Scientist: This site mixes charged side chains with aromatic and aliphatic ones, so a binder has to cover greasy surface without stranding a charge. The target is a tetratricopeptide repeat protein from Vibrio, possibly one domain of it.

Target sequence: DNIGSLQELGTLYTKRGEKDVGKSYYIRALNADQIRMKGNPNITNDNITAESVATYRYDDKSPVAAYSGLGVLYDVRGDHGVAQALIRKGLDIDPRNVNALVSLGYSYYMEKEYSKAAHFTQAALSIKPSDERAINNLGLIALAKDQPRQALSIFSRHMTEPEALNNVGYFLILQGKPDEAIPYLQQAIDKNPAYYELANKNLERALSIVRERQDTSKVLLQ

The starting minibinder, of 64 residues: MTESQRELLRRAARFFLSIGDDDREFIDQLANGDESFLDDPEEQRKFFAYLNFFGDEDELEFFR

Structure prediction before any mutation:
Amino acid sequence: DNIGSLQELGTLYTKRGEKDVGKSYYIRALNADQIRMKGNPNITNDNITAESVATYRYDDKSPVAAYSGLGVLYDVRGDHGVAQALIRKGLDIDPRNVNALVSLGYSYYMEKEYSKAAHFTQAALSIKPSDERAINNLGLIALAKDQPRQALSIFSRHMTEPEALNNVGYFLILQGKPDEAIPYLQQAIDKNPAYYELANKNLERALSIVRERQDTSKVLLQ
Amino acid sequence: MTESQRELLRRAARFFLSIGDDDREFIDQLANGDESFLDDPEEQRKFFAYLNFFGDEDELEFFR
């Protein structure tokens, strides 16, 4: 199966970190599928738009992972509209594809479209309730909506309480809220039965950012 | 840090920092837990987009 093999190579090389090679294989898979579907096999990295993706022919044998994987590569380069069009085409082919639902939800999260992000992330969870990516993403969405207790509850479904507290703190730092992270990280340290190296590193990171912001404020007020 | 976590950091360095196999010393330093490339919020968001599709579930334990 030439299309299936091209799709698998795209995922293999992208997973290895070789994004340009992986992208090339994904595009080759899409073009091979357009030949099979009697569409237009002229897809290149330079001519993919939301409008062109809408014209791509497909059926239930079309390469879902090529669409979804290529879409993630467009998200990484900041091209979220194209990314969403590609991932949605994958969902048109397989509406119950958990990877595609998770990726689409995260694409909306990247654009701060939190209601849409939650919708697709929850759809993934309705199919696979144990999907750790979807659980983590739902927690991230809750934190972005200033709902840290809900995020803690979500994370606790698949990790210990100290780990969930650390995870909340870690993601609060990543969302630019290191001051809010500190009490969660301290609780993680206090509640872990042994020295919690990662939580201590995260606490020092949060404290460093807060100190740095205070120093910058002093300079600006001079 | 586990060997799986080190391999994840090597993959991330190749993907996001465009560091080739010939920069082995730098990749090995990242594999020993230097996450400074994640200090940039934009790179963080791209990294998690990558993990959500291309990462294995046990690789999510890296952050807890």
């Amino acid at each position: 199966d030439n299309i299936g093999s091209l799709q698998e190579l795209g995922t293999l090389y992208t997973k290895r970190g070789e994004k340009d090679v992986g992208k090339s294989y994904y595009i080759r898979a899409l073009n091979a599928d357009q030949i099979r579907m009697k569409g237009n096999p002229n897809i290149t990295n330079d001519n993919i738009t939301a409008e062109s993706v809408a014209t791509y022919r497909y059926d239930d044998k079309s390469p879902v992972a090529a669409y979804s994987g290529l879409g993630v590569l467009y998200d990484v380069r900041g091209d979220h509209g194209v990314a969403q069009a590609l991932i949605r085409k994958g969902l048109d082919i397989d509406p119950r594809n958990v990877n595609a639902l998770v990726s689409l939800g995260y694409s909306y999260y990247m654009e701060k479209e939190y209601s849409k992000a939650a919708h697709f992330t929850q759809a993934a969870l309705s199919i696979k309730p144990s999907d750790e990516r979807a659980i983590n993403n739902l927690g991230l969405i809750a934190l972005a909506k200033d709902q840290p207790r809900q995020a803690l509850s979500i994370f606790s479904r698949h990790m210990t309480e100290p780990e969930a507290l650390n995870n909340v703190g870690y993601f609060l730092i990543l969302q630019g809220k290191p001051d809010e992270a500190i009490p969660y990280l301290q609780q993680a340290i206090d509640k872990n039965p042994a020295y919690y190296e990662l939580a201590n590193k995260n606490l020092e990171r949060a404290l460093s950012i807060v100190r740095e912001r205070q120093d910058t404020s002093k300079v600006l007020l001079q | 840090m586990t060997e799986s976590q080190r391999e994840l950091l090597r993959r991330a360095a190749r993907f996001f920092l465009s560091i080739g196999d010939d920069d082995r010393e730098f990749i090995d330093q990242l594999a020993n837990g230097d996450e400074s490339f994640l200090d940039d919020p934009e790179e963080q968001r791209k990294f998690f987009a990558y993990l959500n599709f291309f990462g294995d579930e046990d690789e999510l334990e890296f952050f807890r």

Colleague: Our verdicts on binding come from evaluating predicted interfaces, so both structures and outcomes are computed, not measured. Each mutant is made from the working design, the best so far, and compared with it.

Scientist: What does F63P do? The binder's Phe63 sits in the terminal loop, against target Tyr170.

Colleague: Predicted affinity is lower, and the mutant cannot be placed reliably. Proline removes an aromatic ring and restricts the backbone, and either could be the cost.

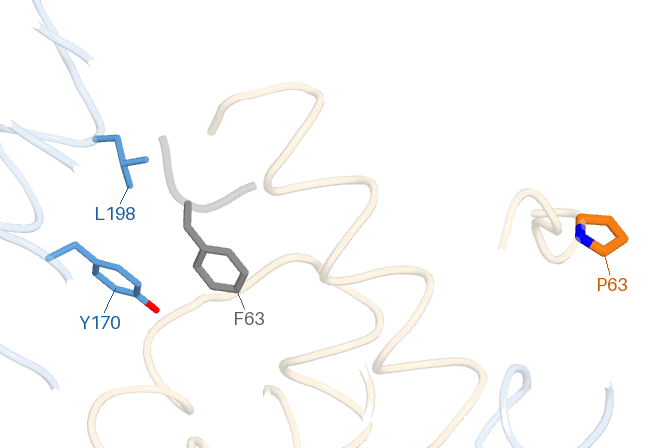
F63P overlaid on the earlier pose near target Tyr170 and Leu198, with the old side chain gray, the new one orange and target residues blue. Here and below, any dashes link polar atoms that lie close in one sampled model; some don't hold up in repeat predictions, and the text doesn't count them.

Scientist: And R11E, F16Y and F54Y together? In helix 1, Arg11 hydrogen-bonds to the target's Lys15 backbone and Phe16 grazes its Val76. Loop residue Phe54 nestles among target Thr11, Thr14, Lys15, Tyr26 and Val72.

Colleague: Predicted binding is reduced, with no dependable pose. The charge reversal or either added hydroxyl might be responsible.

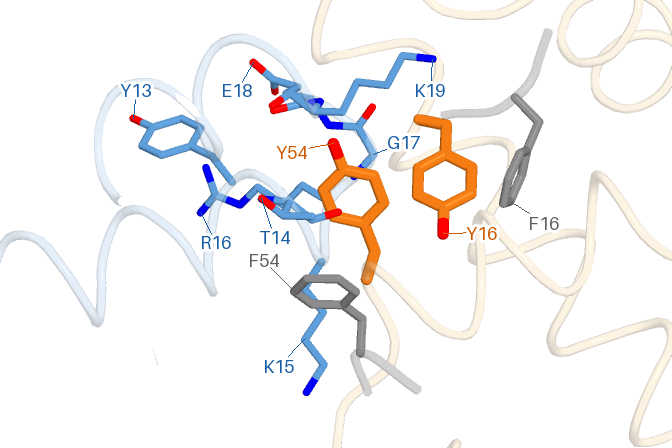
F54Y and F16Y overlaid on the earlier pose, with target residues Tyr13 through Lys19.

Scientist: What about N52F? In helix 4, Asn52 touches target Val102 and hydrogen-bonds to Asn137 and, through its own backbone, Arg133.

Colleague: It lowers predicted affinity and leaves the placement uncertain. Phenylalanine cannot replace the amide's hydrogen bond and may be too bulky.

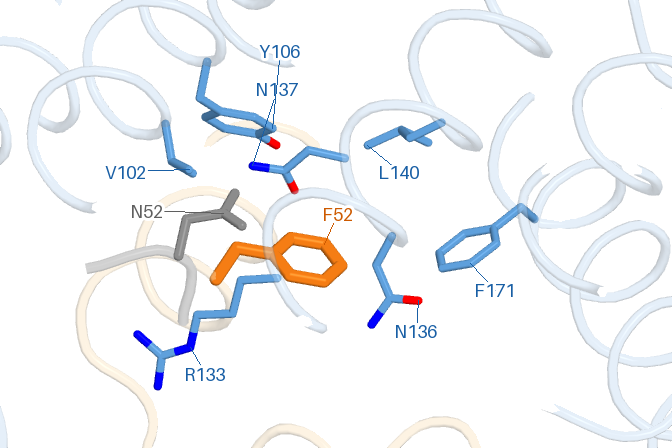
N52F among target Val102, Tyr106, Arg133 and Asn137.

Scientist: Take R14Y, E35I and R45K. Arg14 in helix 1 bonds to the target's Arg16 backbone, and Glu35 in helix 3 has no lasting partner. Arg45 in helix 4 touches target Met110 and bonds through its backbone to Tyr106.

Colleague: This mutant has reduced predicted binding and no trustworthy pose. Losing Arg14's hydrogen bond is one possible cause, but the edits cannot be separated.

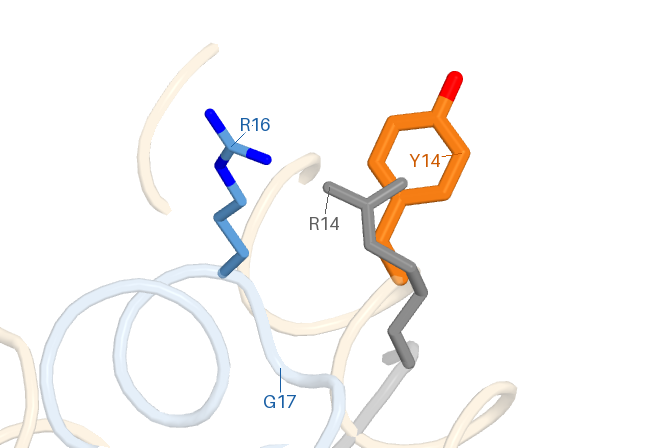
R14Y overlaid on the earlier pose beside target Arg16 and Gly17.

Scientist: How about R14A, A31E and N52Y? Arg14 meets target Arg16 and Gly17, Asn52 bonds to target Asn137, and Ala31 in helix 2 makes no regular contact.

Colleague: Predicted affinity is lower, and the new contacts are unresolved. As with N52F, a ring may fit poorly at position 52, though the other edits could contribute.

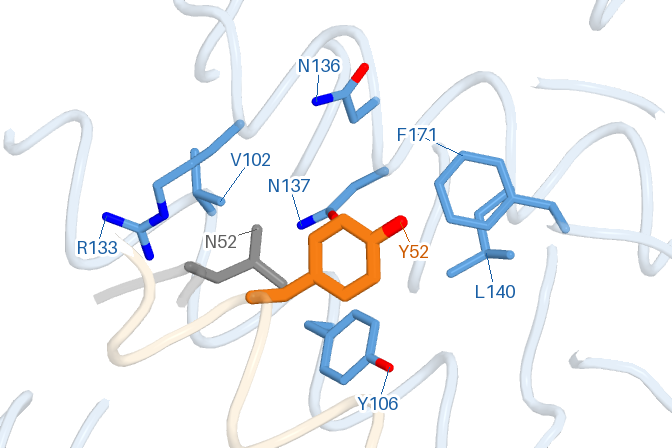
N52Y among target Tyr106, Arg133 and Asn137.

Scientist: Tyr50 in helix 4 lies against target Lys15 and hydrogen-bonds to its backbone. What happens with Y50R?

Colleague: Predicted binding is reduced, with no clear pose. A positive charge may be unwelcome beside target Lys15 and Arg16.

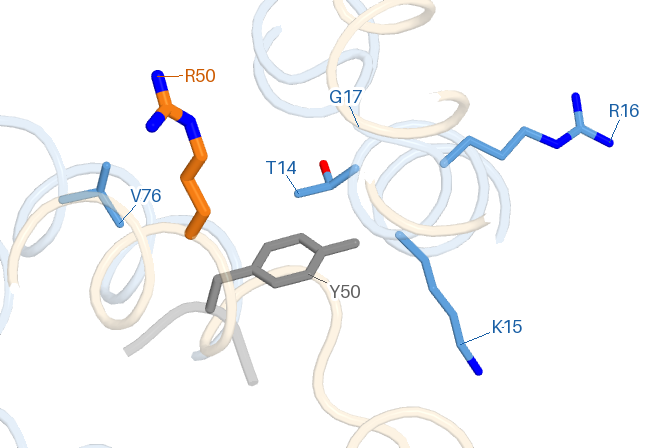
Y50R overlaid on the earlier pose near target Lys15 and Arg16.

Scientist: And E57V? Glu57 in helix 5 forms a salt bridge with target Lys128 but also sits near the target's negative Asp131.

Colleague: Predicted binding is essentially unchanged, so the edit is not kept. The pose shifts, putting Val57 on target Glu132 and Phe53 on target Tyr106, while binder Asp39, Arg45 and Lys46 lose contacts. The gains and losses may cancel.

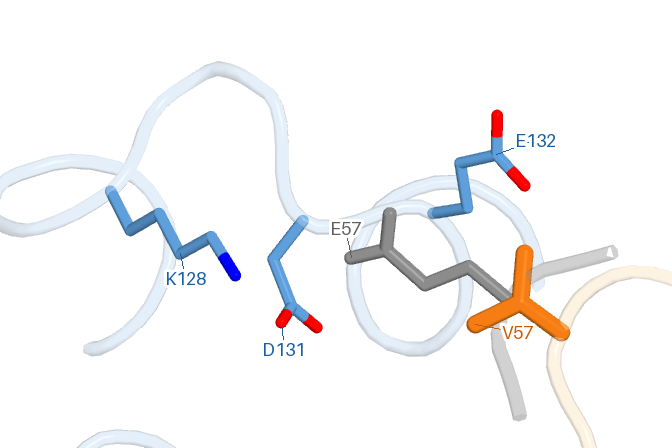
E57V with target Lys128, Asp131 and Glu132.

Scientist: What of Q44N, Y50Q and F62Y? Gln44 in helix 4 rests on target Leu174, Tyr50 on target Lys15, and loop residue Phe62 just brushes target Leu198.

Colleague: Together they lower predicted affinity, and no reliable pose emerges. A shorter reach at 44 or the missing ring at 50 could matter, but neither is isolated.

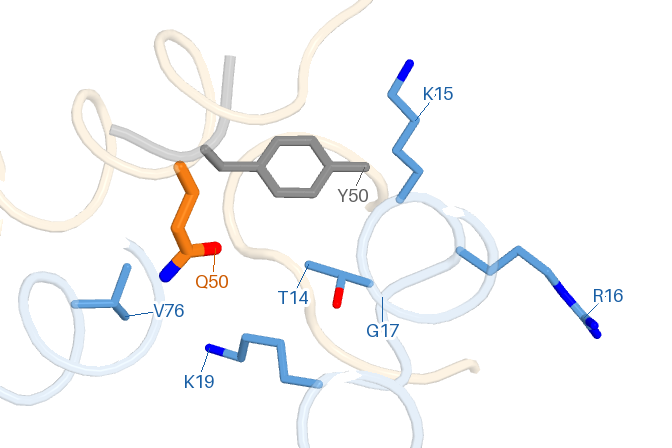
Y50Q near target Thr14, Lys15 and Lys19.

Scientist: Does Y50L alone make a difference? It swaps the ring on target Lys15 for an aliphatic side chain.

Colleague: Predicted binding is reduced and the placement is doubtful. Arginine, glutamine and leucine all appear in losing mutants, so this design may prefer tyrosine's combination of ring and hydroxyl.

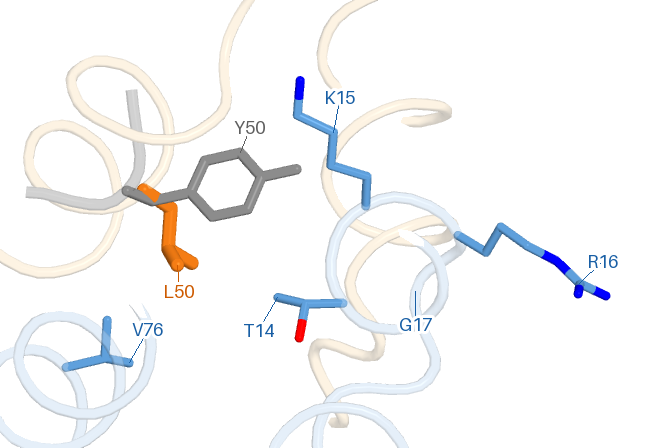
Y50L near target Lys15 and Val76.

Scientist: And R11A? Arg11 bonds to the target's Lys15 backbone and leans on its Arg16.

Colleague: Predicted affinity is lower, without a settled pose. Alanine is probably too short for either contact. The starting sequence is still the working design.

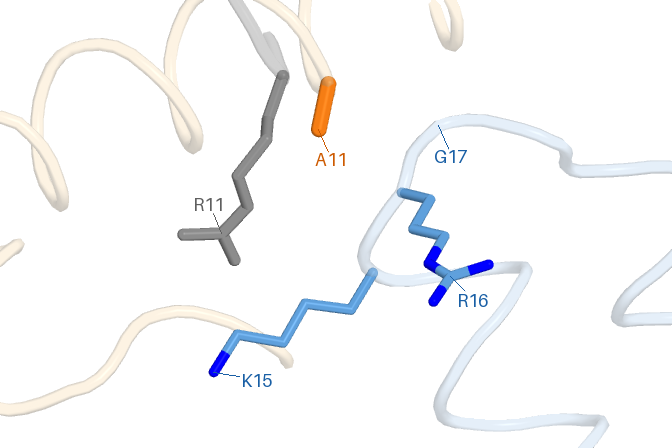
R11A beside target Lys15, Arg16 and Gly17.

Scientist: What about F48H, A49S and E61A? In helix 4, Phe48 contacts target Tyr106, Tyr170, Phe171 and Leu174, and Ala49 touches the same Tyr106. Glu61 in helix 5 has no stable partner.

Colleague: Predicted binding is greatly improved, and this becomes the working design. His48 retains target Phe171 and Leu174, while Ser49 only grazes target Tyr106. Binder Ser18 gains a hydrogen bond to the target's Gly17 backbone, and binder Pro41 and Gln44 reach target Ile209 and Tyr170, respectively. Binder Arg45, Lys46 and Asn52 lose contacts. The helix may be settling into a better seat, but no single edit can take the credit.

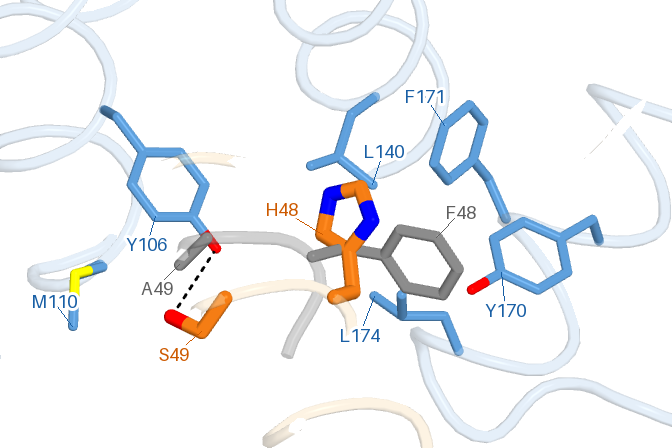
F48H and A49S, with the old binder overlaid on the new pose, near target Tyr106, Phe171 and Leu174.

Scientist: How does R64E fare? The binder's terminal Arg64 pairs with target Glu132 and touches Met159 and Glu163.

Colleague: Predicted affinity is far lower, with no credible pose. Placing an acid near the target's glutamates likely turns attraction into repulsion.

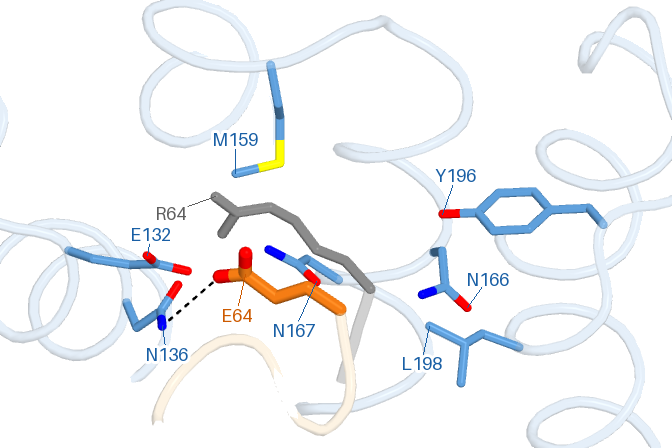
R64E with target Glu132, Asn136 and Met159.

Scientist: And D39S? Asp39 in helix 3 makes a salt bridge with target Arg205.

Colleague: Predicted affinity is higher, so the edit is carried forward. Ser39 only skims target Arg205 and Ile209, but binder Gln44 gains hydrogen bonds to the target backbone at Tyr170 and Leu174. Giving up the bridge may let helix 4 sit more snugly.

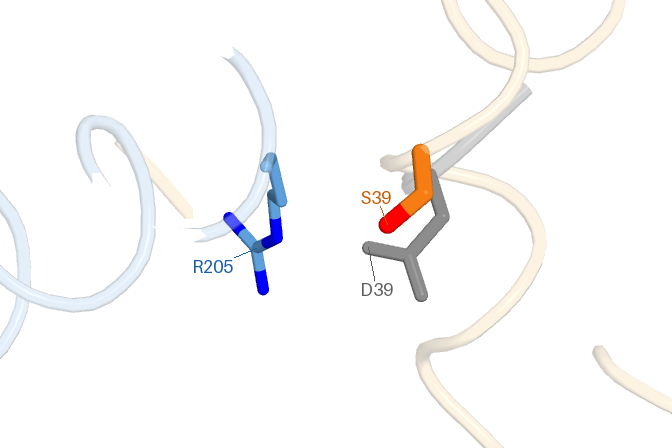
D39S beside target Arg205.

Scientist: Leu60 in helix 5 lies against target Glu132 and Arg133. What does L60K do?

Colleague: It sharply reduces predicted binding, leaving the pose uncertain. Leucine probably covers the hydrocarbon parts of those charged residues, whereas lysine brings a positive charge close to the arginine.

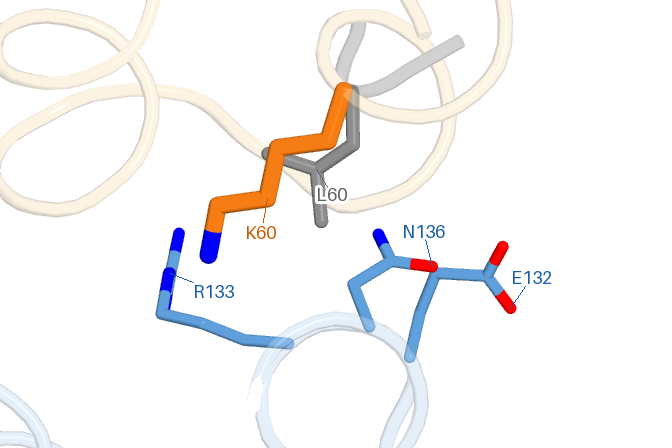
L60K overlaid on the earlier pose near target Glu132, Arg133 and Asn136.

Scientist: What about L38D? Leu38 in helix 3 rests on target Arg205.

Colleague: Predicted affinity is much lower, and the mutant has no dependable placement. Although its charge complements arginine, the short aspartate probably cannot replace leucine's nonpolar packing.

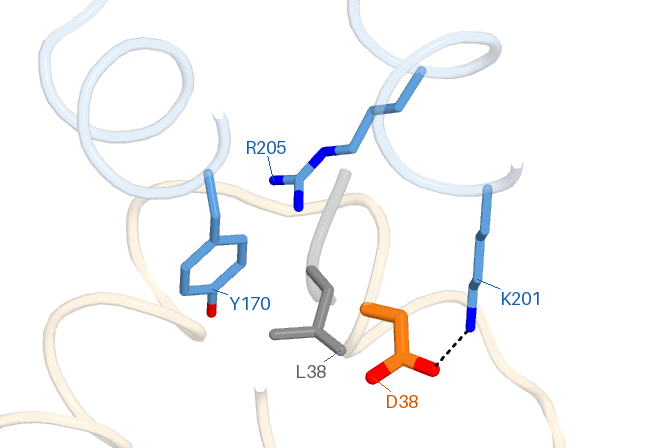
L38D with target Tyr170, Lys201 and Arg205.

Scientist: And E35Q? In the working design, Glu35 now forms salt bridges with target Lys201 and Arg205.

Colleague: Predicted binding stays about level, so glutamate remains. Gln35 hydrogen-bonds to target Arg205, which suggests that a neutral polar contact can serve here.

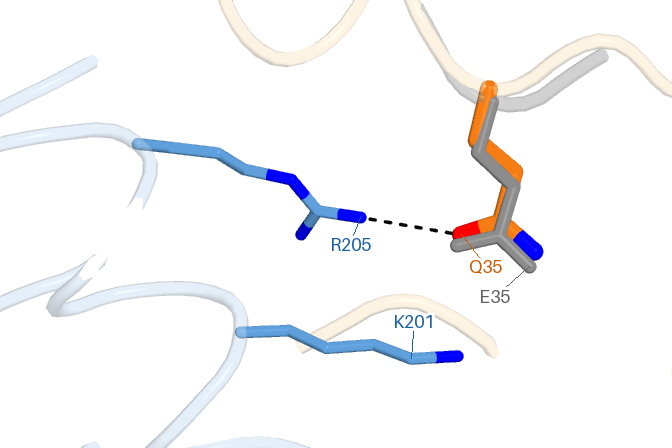
E35Q beside target Lys201 and Arg205.

Scientist: What happens with F53W? Phe53 in helix 4 now sits against target Val72, Val76, Tyr106 and Met110.

Colleague: Predicted binding is improved, and Trp53 joins the working design. It touches the same residues, so its larger ring may fill that hydrophobic patch better. The gain comes even though binder Phe15 loses target Gly17 and binder Tyr50 loses its bond to target Lys15.

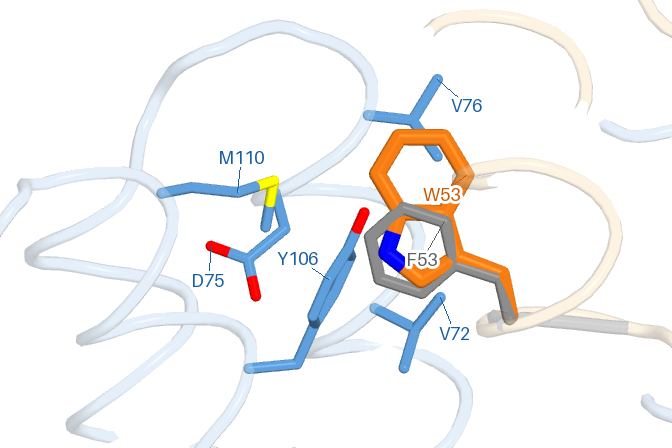
F53W among target Val72, Val76, Tyr106 and Met110.

Scientist: How about P41I, L51T and D56L? In helix 4, Pro41 touches target Ile209 and Leu51 grazes target Arg133. Loop residue Asp56 pairs with target Lys15.

Colleague: Predicted affinity is lower, so none is kept. Ile41 meets target Gly176 and Ile209, while Thr51 and Leu56 hold no lasting contact. Binder Asn52 gains a bond to target Arg133, but Gln44 loses its bond to target Tyr170 and Glu57 its bridge to target Lys128. The lost polar contacts, including Asp56's, may outweigh the added packing.

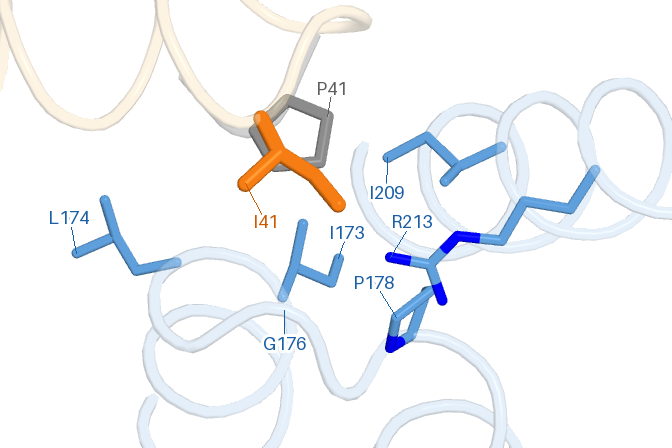
P41I near target Gly176 and Ile209.

Scientist: Which design is best overall?

Colleague: The one carrying D39S, F48H, A49S, F53W and E61A. Its predicted affinity is far higher than the start's, and its interface is modelled with confidence.

Its sequence: MTESQRELLRRAARFFLSIGDDDREFIDQLANGDESFLSDPEEQRKFHSYLNWFGDEDELAFFR

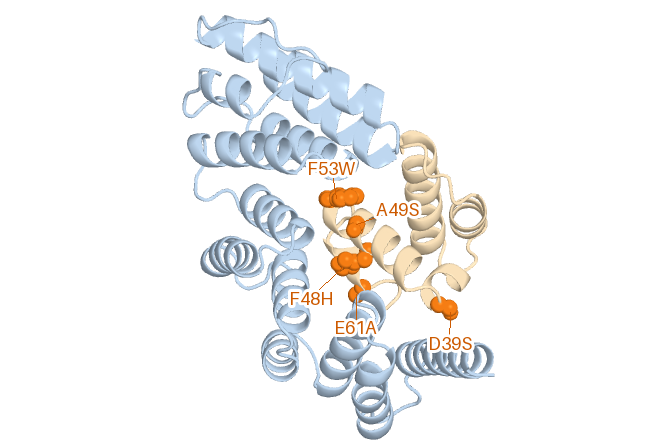
The whole final complex, with the target pale blue, the binder pale orange and side chains that differ from the start as orange spheres.

Scientist: So what does this target want from a binder?

Colleague: The predictions favor an interface centered on helix 4, with a large aromatic at binder position 53 against target Val72, Val76, Tyr106 and Met110. Amides suit positions 52 and 44, bonding to target Asn137 and the Tyr170 backbone. Binder His48 and Ser49 are supported only as a set with Ala61.

Around that core, they favor leucines at binder positions 38 and 60 against the target's arginines, arginine over glutamate at 64, and serine over aspartate at 39. Binder Arg64 ends up bonding to target Asn136 and Asn167. Binder Arg11 and Tyr50 are preferred in the starting design, though neither is a main contact in the final one, while positions 35 and 57 each tolerate a neutral replacement.

The predictions argue against a ring at binder position 52, proline at 63, and replacing a packed leucine with a charged residue merely because an opposite charge lies nearby.